Target, a bacterial cold shock domain-containing protein: MATGTIKKLVGDRGFGFIQTEDGSDIFFHRSQVEGDAFDTLREGQTVSYEKGTDPRRGKPQAEKVSPA

Starting binder, a nanobody numbered sequentially along its chain: QVQLQESGGGLVQAGGSLRLSCAASGSLLNLYSFDWDRQAPGKQRELVATILSDGRIWYADSVKGRFTISRDNAKNTVYLQMNSLKPEDTAVYYCNAFLVLSIDDEEEYWGQGTQVTVSS

Predicted structure:
Amino acid sequence: MATGTIKKLVGDRGFGFIQTEDGSDIFFHRSQVEGDAFDTLREGQTVSYEKGTDPRRGKPQAEKVSPA
Amino acid sequence: QVQLQESGGGLVQAGGSLRLSCAASGSLLNLYSFDWDRQAPGKQRELVATILSDGRIWYADSVKGRFTISRDNAKNTVYLQMNSLKPEDTAVYYCNAFLVLSIDDEEEYWGQGTQVTVSS
């Protein structure tokens, strides 16, 4: 379980990016936001998440995203 | 470059079913995620369903339990099975392919759309 800050939301496409504590950006899709709460999220908001991966893209992505 | 062509739309009575297809062509298609969006006359386009490159799926609440998104990687085709259709499902349905490379670098491609009309 990690904590980060929402840096970018692409609301019409249903995804965004969390800035991690080490300063990198991690992708998340609305399917990974708990409680179908994607539309309540705001840029600058603190969230909790788990680090996961998408092996097809070869990139990490956030899972179990919720307000911190 | 990715090209998308939707098909399967038409006129159907309320309670009926349709299956939309989105045929994709191009390179590296297995890296892409796909959306179905829809736009009704006079309304903004809305996201209906998503299938991510790794197979994870999301549905809008308005279609949950009635619509099913799937993909057939051998045919490079994404489907939207629409059951229990309602007049409010009337819209042009668009297929979208997207690949997010970084926060500032994403690729996105749209089809031309296919009309779905649900009569009462």

The target's site has an aromatic patch (Phe15, Phe17, Phe27), bordered by Lys7, Lys8 and Arg13, alongside the stretches His29 to Gln32 and Asp54 to Gln61. Every structure and outcome here is computed, with nothing measured in a laboratory. Replacements are all in the binder, and each design is compared with the reference, the best design so far.

## Design 1

Is predicted binding increased, decreased or unchanged by p.Trp58Tyr/p.Leu99Gln? Decreased. In CDR2, Tyr58 keeps tryptophan's contacts with target Arg30 and Ser31, reaches His29 and hydrogen-bonds to Arg30. In CDR3, Gln99 still lies against target Arg57, but binder Phe98 leaves target Phe15. Reduced hydrophobic contact may outweigh the new bond.

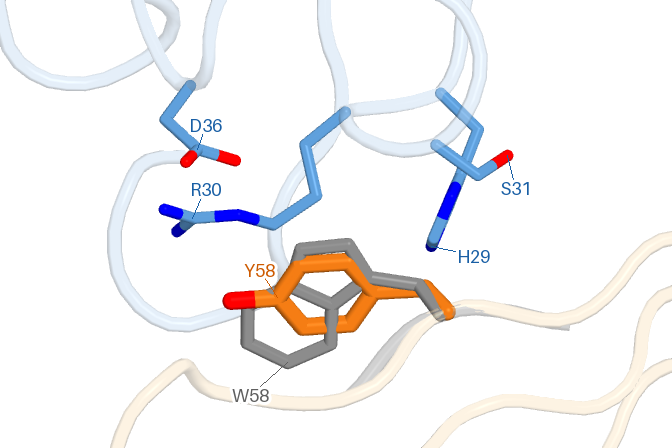
p.Trp58Tyr near target His29, Arg30 and Ser31, with old side chains gray, new ones orange and target residues blue. In every panel, a dashed line is a polar contact in that particular model; the text counts only contacts that most of the models share.

## Design 2

How would binding shift with p.Leu31Lys/p.Ser53Tyr? It is predicted to weaken sharply. CDR1's Leu31 rests on target Arg56, whereas lysine finds no stable partner, perhaps through charge repulsion. In CDR2, Tyr53 trades serine's hydrogen bond to target Asp54 for packing there and bonds to Arg56 and Gln61, while binder Asp54 loses its own Gln61 bond.

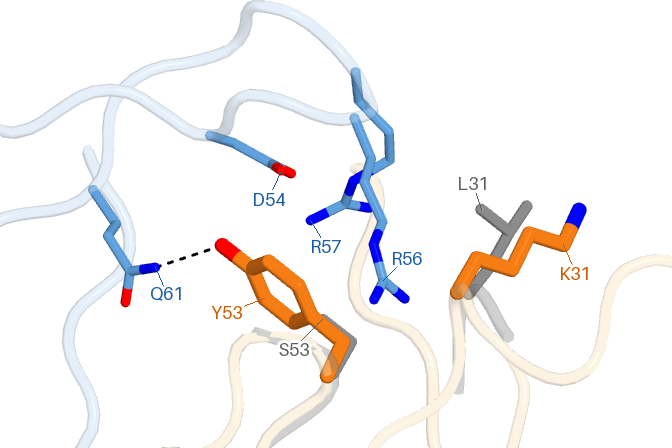
p.Leu31Lys/p.Ser53Tyr with target Asp54, Arg56, Arg57 and Gln61.

## Design 3

Does p.Thr50His/p.Ser102Ile make a weaker binder? Yes, much weaker in the prediction, with no reliable pose. In the reference, CDR2's Thr50 sits against target His29 and CDR3's Ser102 grazes target Phe17. Either larger side chain might crowd the interface.

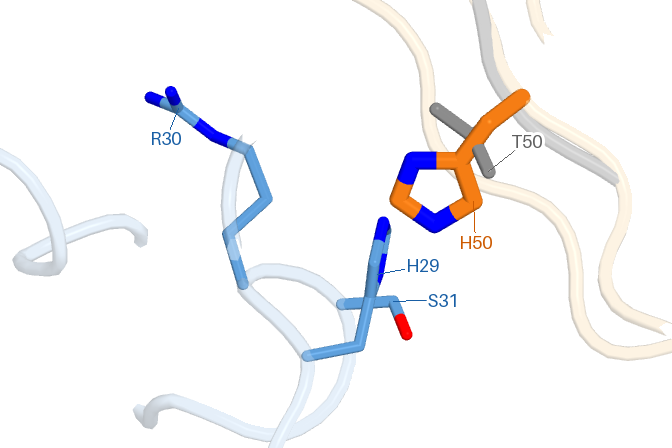
p.Thr50His overlaid on the reference pose, beside target His29, Arg30 and Ser31.

## Design 4

What does p.Ser53Gln/p.Phe98Ile do to the complex? It weakens it, as modelled. Gln53 keeps the hydrogen bond to target Asp54, adds packing there and forms a backbone bond with target Arg56. Ile98 touches target Phe15, as phenylalanine does. Contacts are kept or gained, so they do not explain the decline.

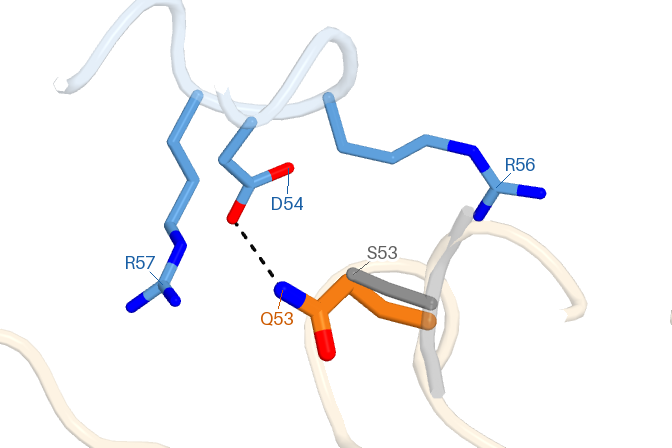
p.Ser53Gln near target Asp54, Arg56 and Arg57.

## Design 5

Does p.Ser53Gly/p.Val100Ser help or hurt? It hurts predicted binding badly, leaving the binder's placement uncertain. Glycine lacks the hydroxyl that serine offers target Asp54. CDR3's Val100 nestles against target Phe15, Phe17 and Phe27, and a small polar serine probably suits those rings poorly, though the two effects cannot be separated.

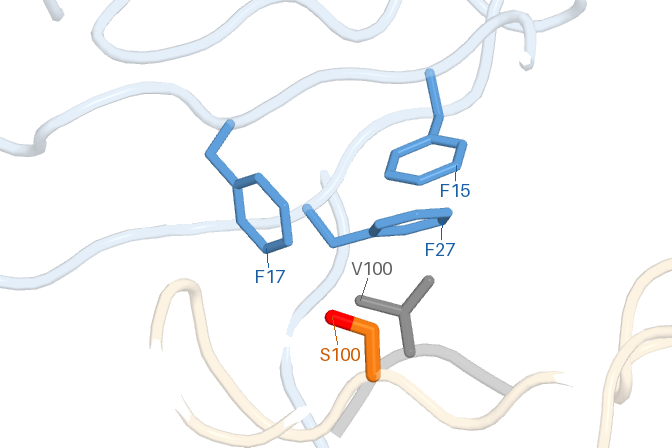
p.Val100Ser at target Phe15, Phe17 and Phe27.

## Design 6

Does the p.Ser53Trp/p.Asn96Asp variant bind more tightly than the reference? No, it is expected to bind far less tightly. Trp53 still hydrogen-bonds to target Asp54 and spreads across it, Phe27, Arg57 and Gln61. In CDR3, Asn96's bond to target Arg13 disappears. Despite its complementary charge, aspartate may fit poorly where binder Asp35, Asp37 and Glu108 already surround that arginine.

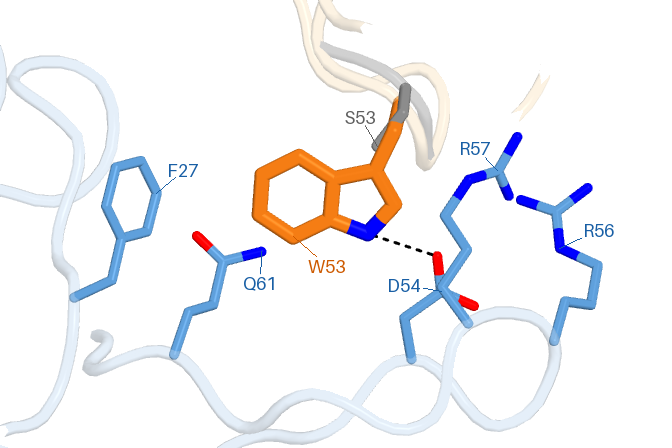
p.Ser53Trp among target Phe27, Asp54, Arg56, Arg57 and Gln61.

## Design 7

Is predicted binding increased, decreased or unchanged by p.Trp58Glu/p.Ser102Met? Greatly decreased, and no dependable complex emerges. Glutamate removes the broad ring covering target Arg30 and Ser31, while methionine adds bulk where Ser102 only brushes target Phe17. Either could be responsible.

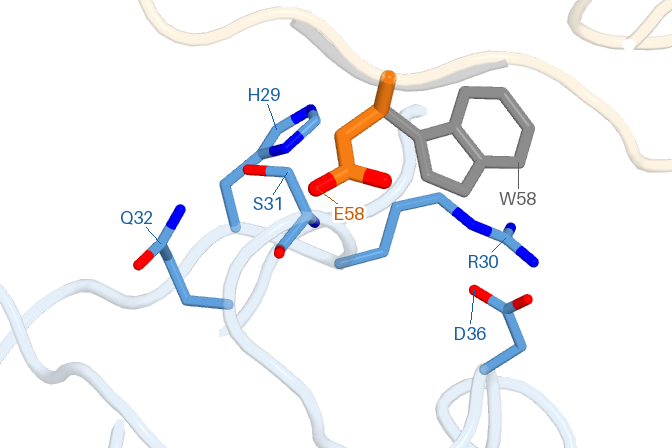
p.Trp58Glu superimposed on the reference pose, near target His29 to Gln32 and Asp36.

## Design 8

How would binding shift with p.Asp54Gly/p.Ile103Ala? It would likely weaken. In CDR2, glycine removes a like-charge encounter with target Asp54 but also a hydrogen bond to Gln61, and binder Arg56 loses target Gln32's hydrogen bond and Glu63's salt bridge. In CDR3, Ala103 keeps the backbone bond to target Lys8 and contact with Phe17, but gives up isoleucine's packing against Lys7, Lys8 and Asp25. These losses may add up.

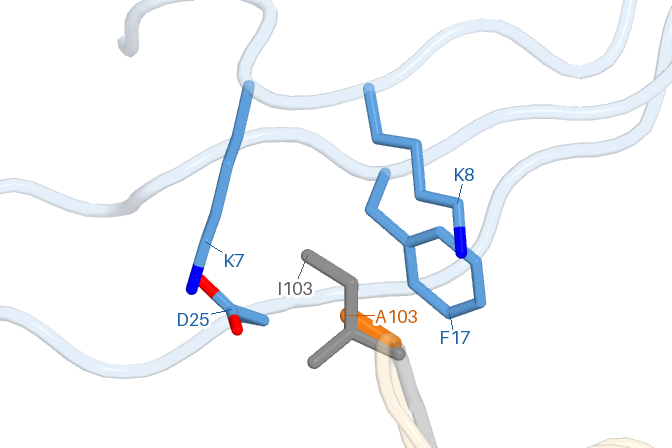
p.Ile103Ala beside target Lys7, Lys8, Phe17 and Asp25.

## Design 9

Does p.Asn30Lys/p.Ile103Arg make a weaker binder? Yes, far weaker by prediction, with no trustworthy pose. CDR1's Asn30 skims target Arg56, and Ile103 lies against target Lys7 and Lys8. Both replacements bring positive charge toward positive residues, so repulsion is plausible.

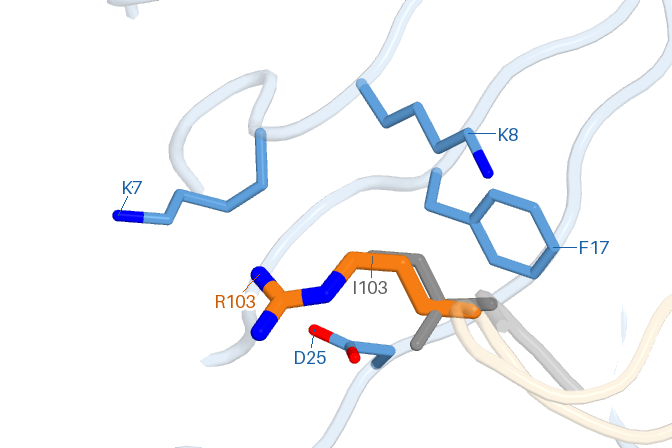
p.Ile103Arg with target Lys7, Lys8, Phe17 and Asp25.

## Design 10

What does p.Asp54Gly/p.Glu106Tyr do to the complex? It strengthens it, as modelled, and this design becomes the reference. Glycine again removes the acid facing target Asp54, and binder Arg56 swaps its bonds to target Gln32 and Glu63 for bonding to Ser31. In CDR3, Tyr106 packs against target Phe15, which glutamate hardly reaches. Since design 8 also has Gly54, the difference between them probably comes from the added ring, the retained Ile103, or both.

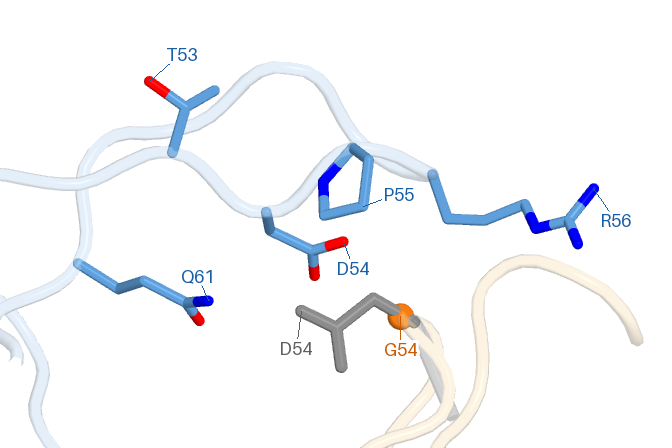
p.Asp54Gly near target Thr53 to Arg56 and Gln61.

## Design 11

Does p.Leu29Ile/p.Ile103Ala help or hurt? Neither: predicted binding is about the same, and design 10 remains the reference. CDR1 position 29 makes no lasting contact with either side chain. Ala103 again retains only target Phe17 and the backbone bond to Lys8. Isoleucine's extra packing seems dispensable here, perhaps offset by new contacts from binder Ser53 and Gly54 to target Arg57 and Asp54.

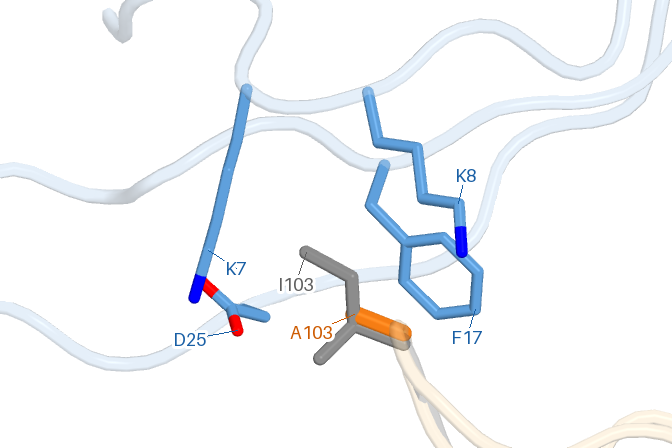
p.Ile103Ala facing target Lys7, Lys8, Phe17 and Asp25.

## Design 12

Does the p.Gly54Asn/p.Ile103Trp variant bind more tightly than the reference? No, much less tightly in the prediction. Asn54, like glycine, makes only glancing contact. Trp103 keeps most of isoleucine's contacts but loses packing against target Lys8, and binder Arg71 comes near the like-charged target Arg56. The bulky ring may shift the fit, though the contacts hardly explain so large a drop.

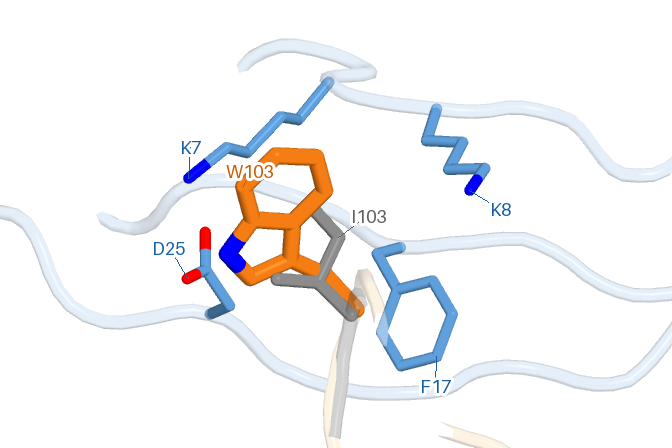
p.Ile103Trp against target Lys7, Lys8, Phe17 and Asp25.

## Design 13

Is predicted binding increased, decreased or unchanged by p.Arg56Tyr/p.Trp58Asn? Strongly decreased, with no convincing pose. In the reference, binder Arg56 hydrogen-bonds to target Ser31 and leans on Gln32, while Trp58 covers target Arg30 and Ser31. Replacing both probably undoes CDR2's hold on this helix.

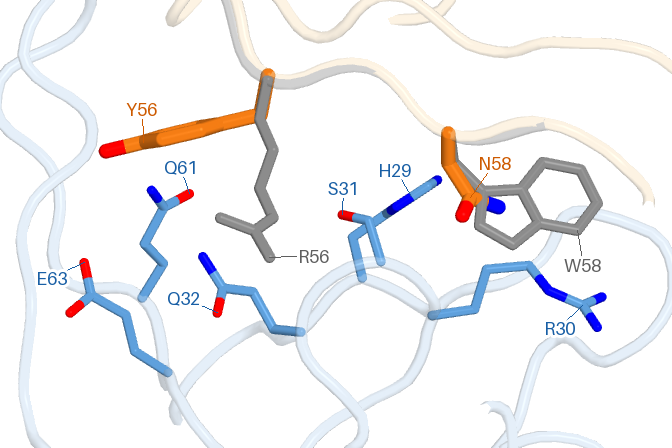
p.Arg56Tyr/p.Trp58Asn laid over the reference pose, with target His29 to Gln32, Gln61 and Glu63.

## Design 14

How would binding shift with p.Leu52Ser/p.Leu99Phe? It would likely weaken a great deal, and the pose becomes uncertain. CDR2's Leu52 rests on target His29, and Leu99 on target Arg57. Serine offers less nonpolar surface and phenylalanine a bulkier, flatter shape, so either may spoil the fit.

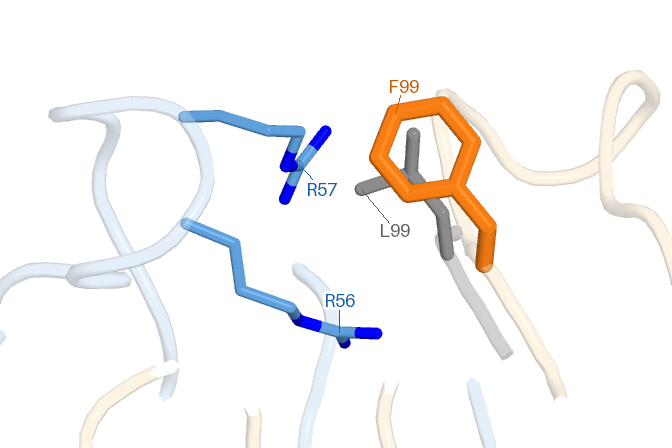
p.Leu99Phe near target Arg56 and Arg57.

## Design 15

Does p.Gly54Tyr/p.Asp104His make a weaker binder? No, a stronger one by prediction, and it becomes the reference. Where glycine barely reaches the target, Tyr54 packs against Asp54, Pro55 and Gln61 and restores a hydrogen bond to Gln61 without aspartate's charge. Binder Ser53 loses its bond to target Asp54. In CDR3, Asp104 grazes target Lys8, while histidine has no consistent contact. Tyrosine is the likelier contributor, though it is not tested alone.

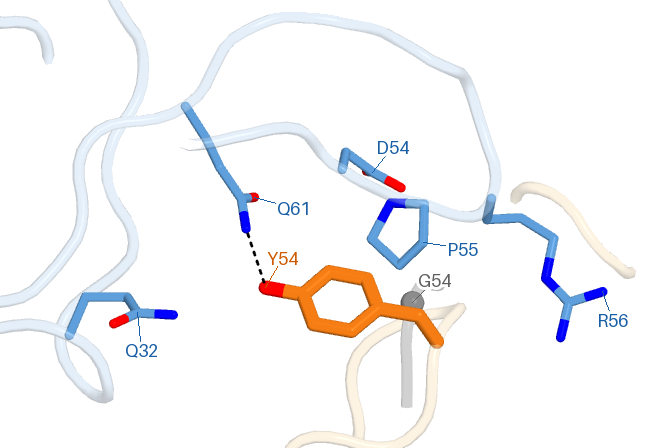
p.Gly54Tyr among target Gln32, Asp54, Pro55, Arg56 and Gln61.

## Design 16

What does p.Leu99Ser/p.Ile103Ala do to the complex? It weakens it severely, as modelled. Ser99 exchanges packing on target Arg57 for a hydrogen bond, and binder Val100 loses its backbone bond to that arginine. Ala103 sheds the same packing as before. Because design 11 tolerates alanine, suspicion falls on Ser99 or the combination.

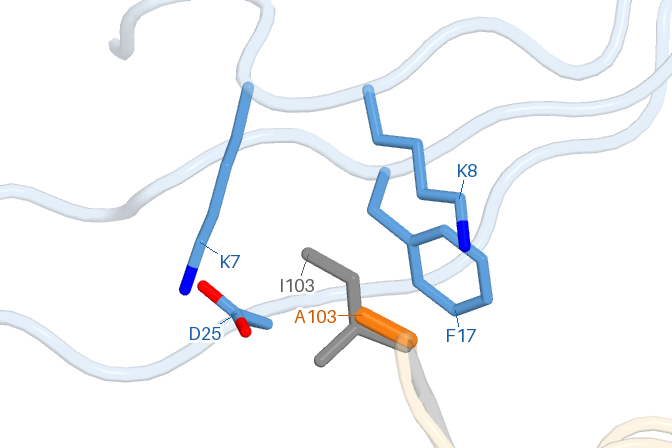
p.Ile103Ala with target Lys7, Lys8, Phe17 and Asp25.

## What the predictions favor

Design 15 is the best overall, carrying p.Asp54Tyr/p.Asp104His/p.Glu106Tyr. Its modelled interface is confident, and its predicted binding is far better than the starting binder's.

Final sequence: QVQLQESGGGLVQAGGSLRLSCAASGSLLNLYSFDWDRQAPGKQRELVATILSYGRIWYADSVKGRFTISRDNAKNTVYLQMNSLKPEDTAVYYCNAFLVLSIHDYEEYWGQGTQVTVSS

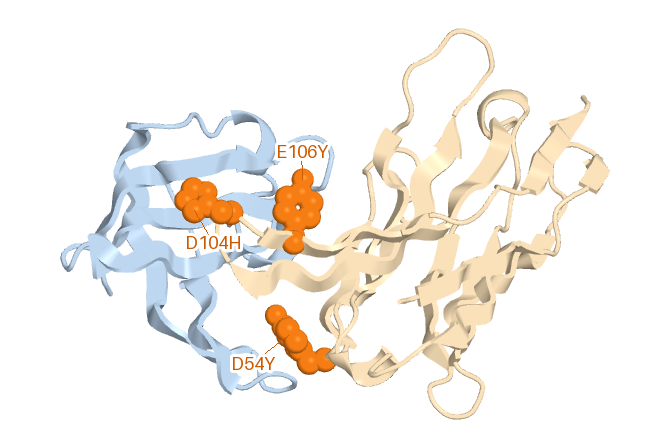
The final complex, with the target pale blue, the binder pale orange and side chains that differ from the start as orange spheres.

Because replacements come in pairs, preferences at single positions remain inferences. On the target's aromatic patch, the predictions favor hydrophobic and aromatic CDR3 side chains: Val100 against all three phenylalanines, Tyr106 against Phe15, and Ile103 against Phe17, although alanine is sometimes tolerated at 103. Binder Leu31 and Leu99 supply nonpolar packing against target Arg56 and Arg57.

In CDR2, they favor Thr50 and Leu52 against target His29, a small Ser53, an uncharged Tyr54 over target Asp54, Pro55 and Gln61, and hydrogen-bonding Arg56 with aromatic Trp58 on the target's helix. Binder Asp35, Asp37 and Glu108 form salt bridges with target Arg13 in both the starting and final designs, though none is varied.

The predictions argue against positive charges facing the target's lysines and arginines, small polar residues in place of hydrophobic anchors, and extra bulk at binder positions 50, 53, 102 and 103. Added contacts alone do not ensure a better design.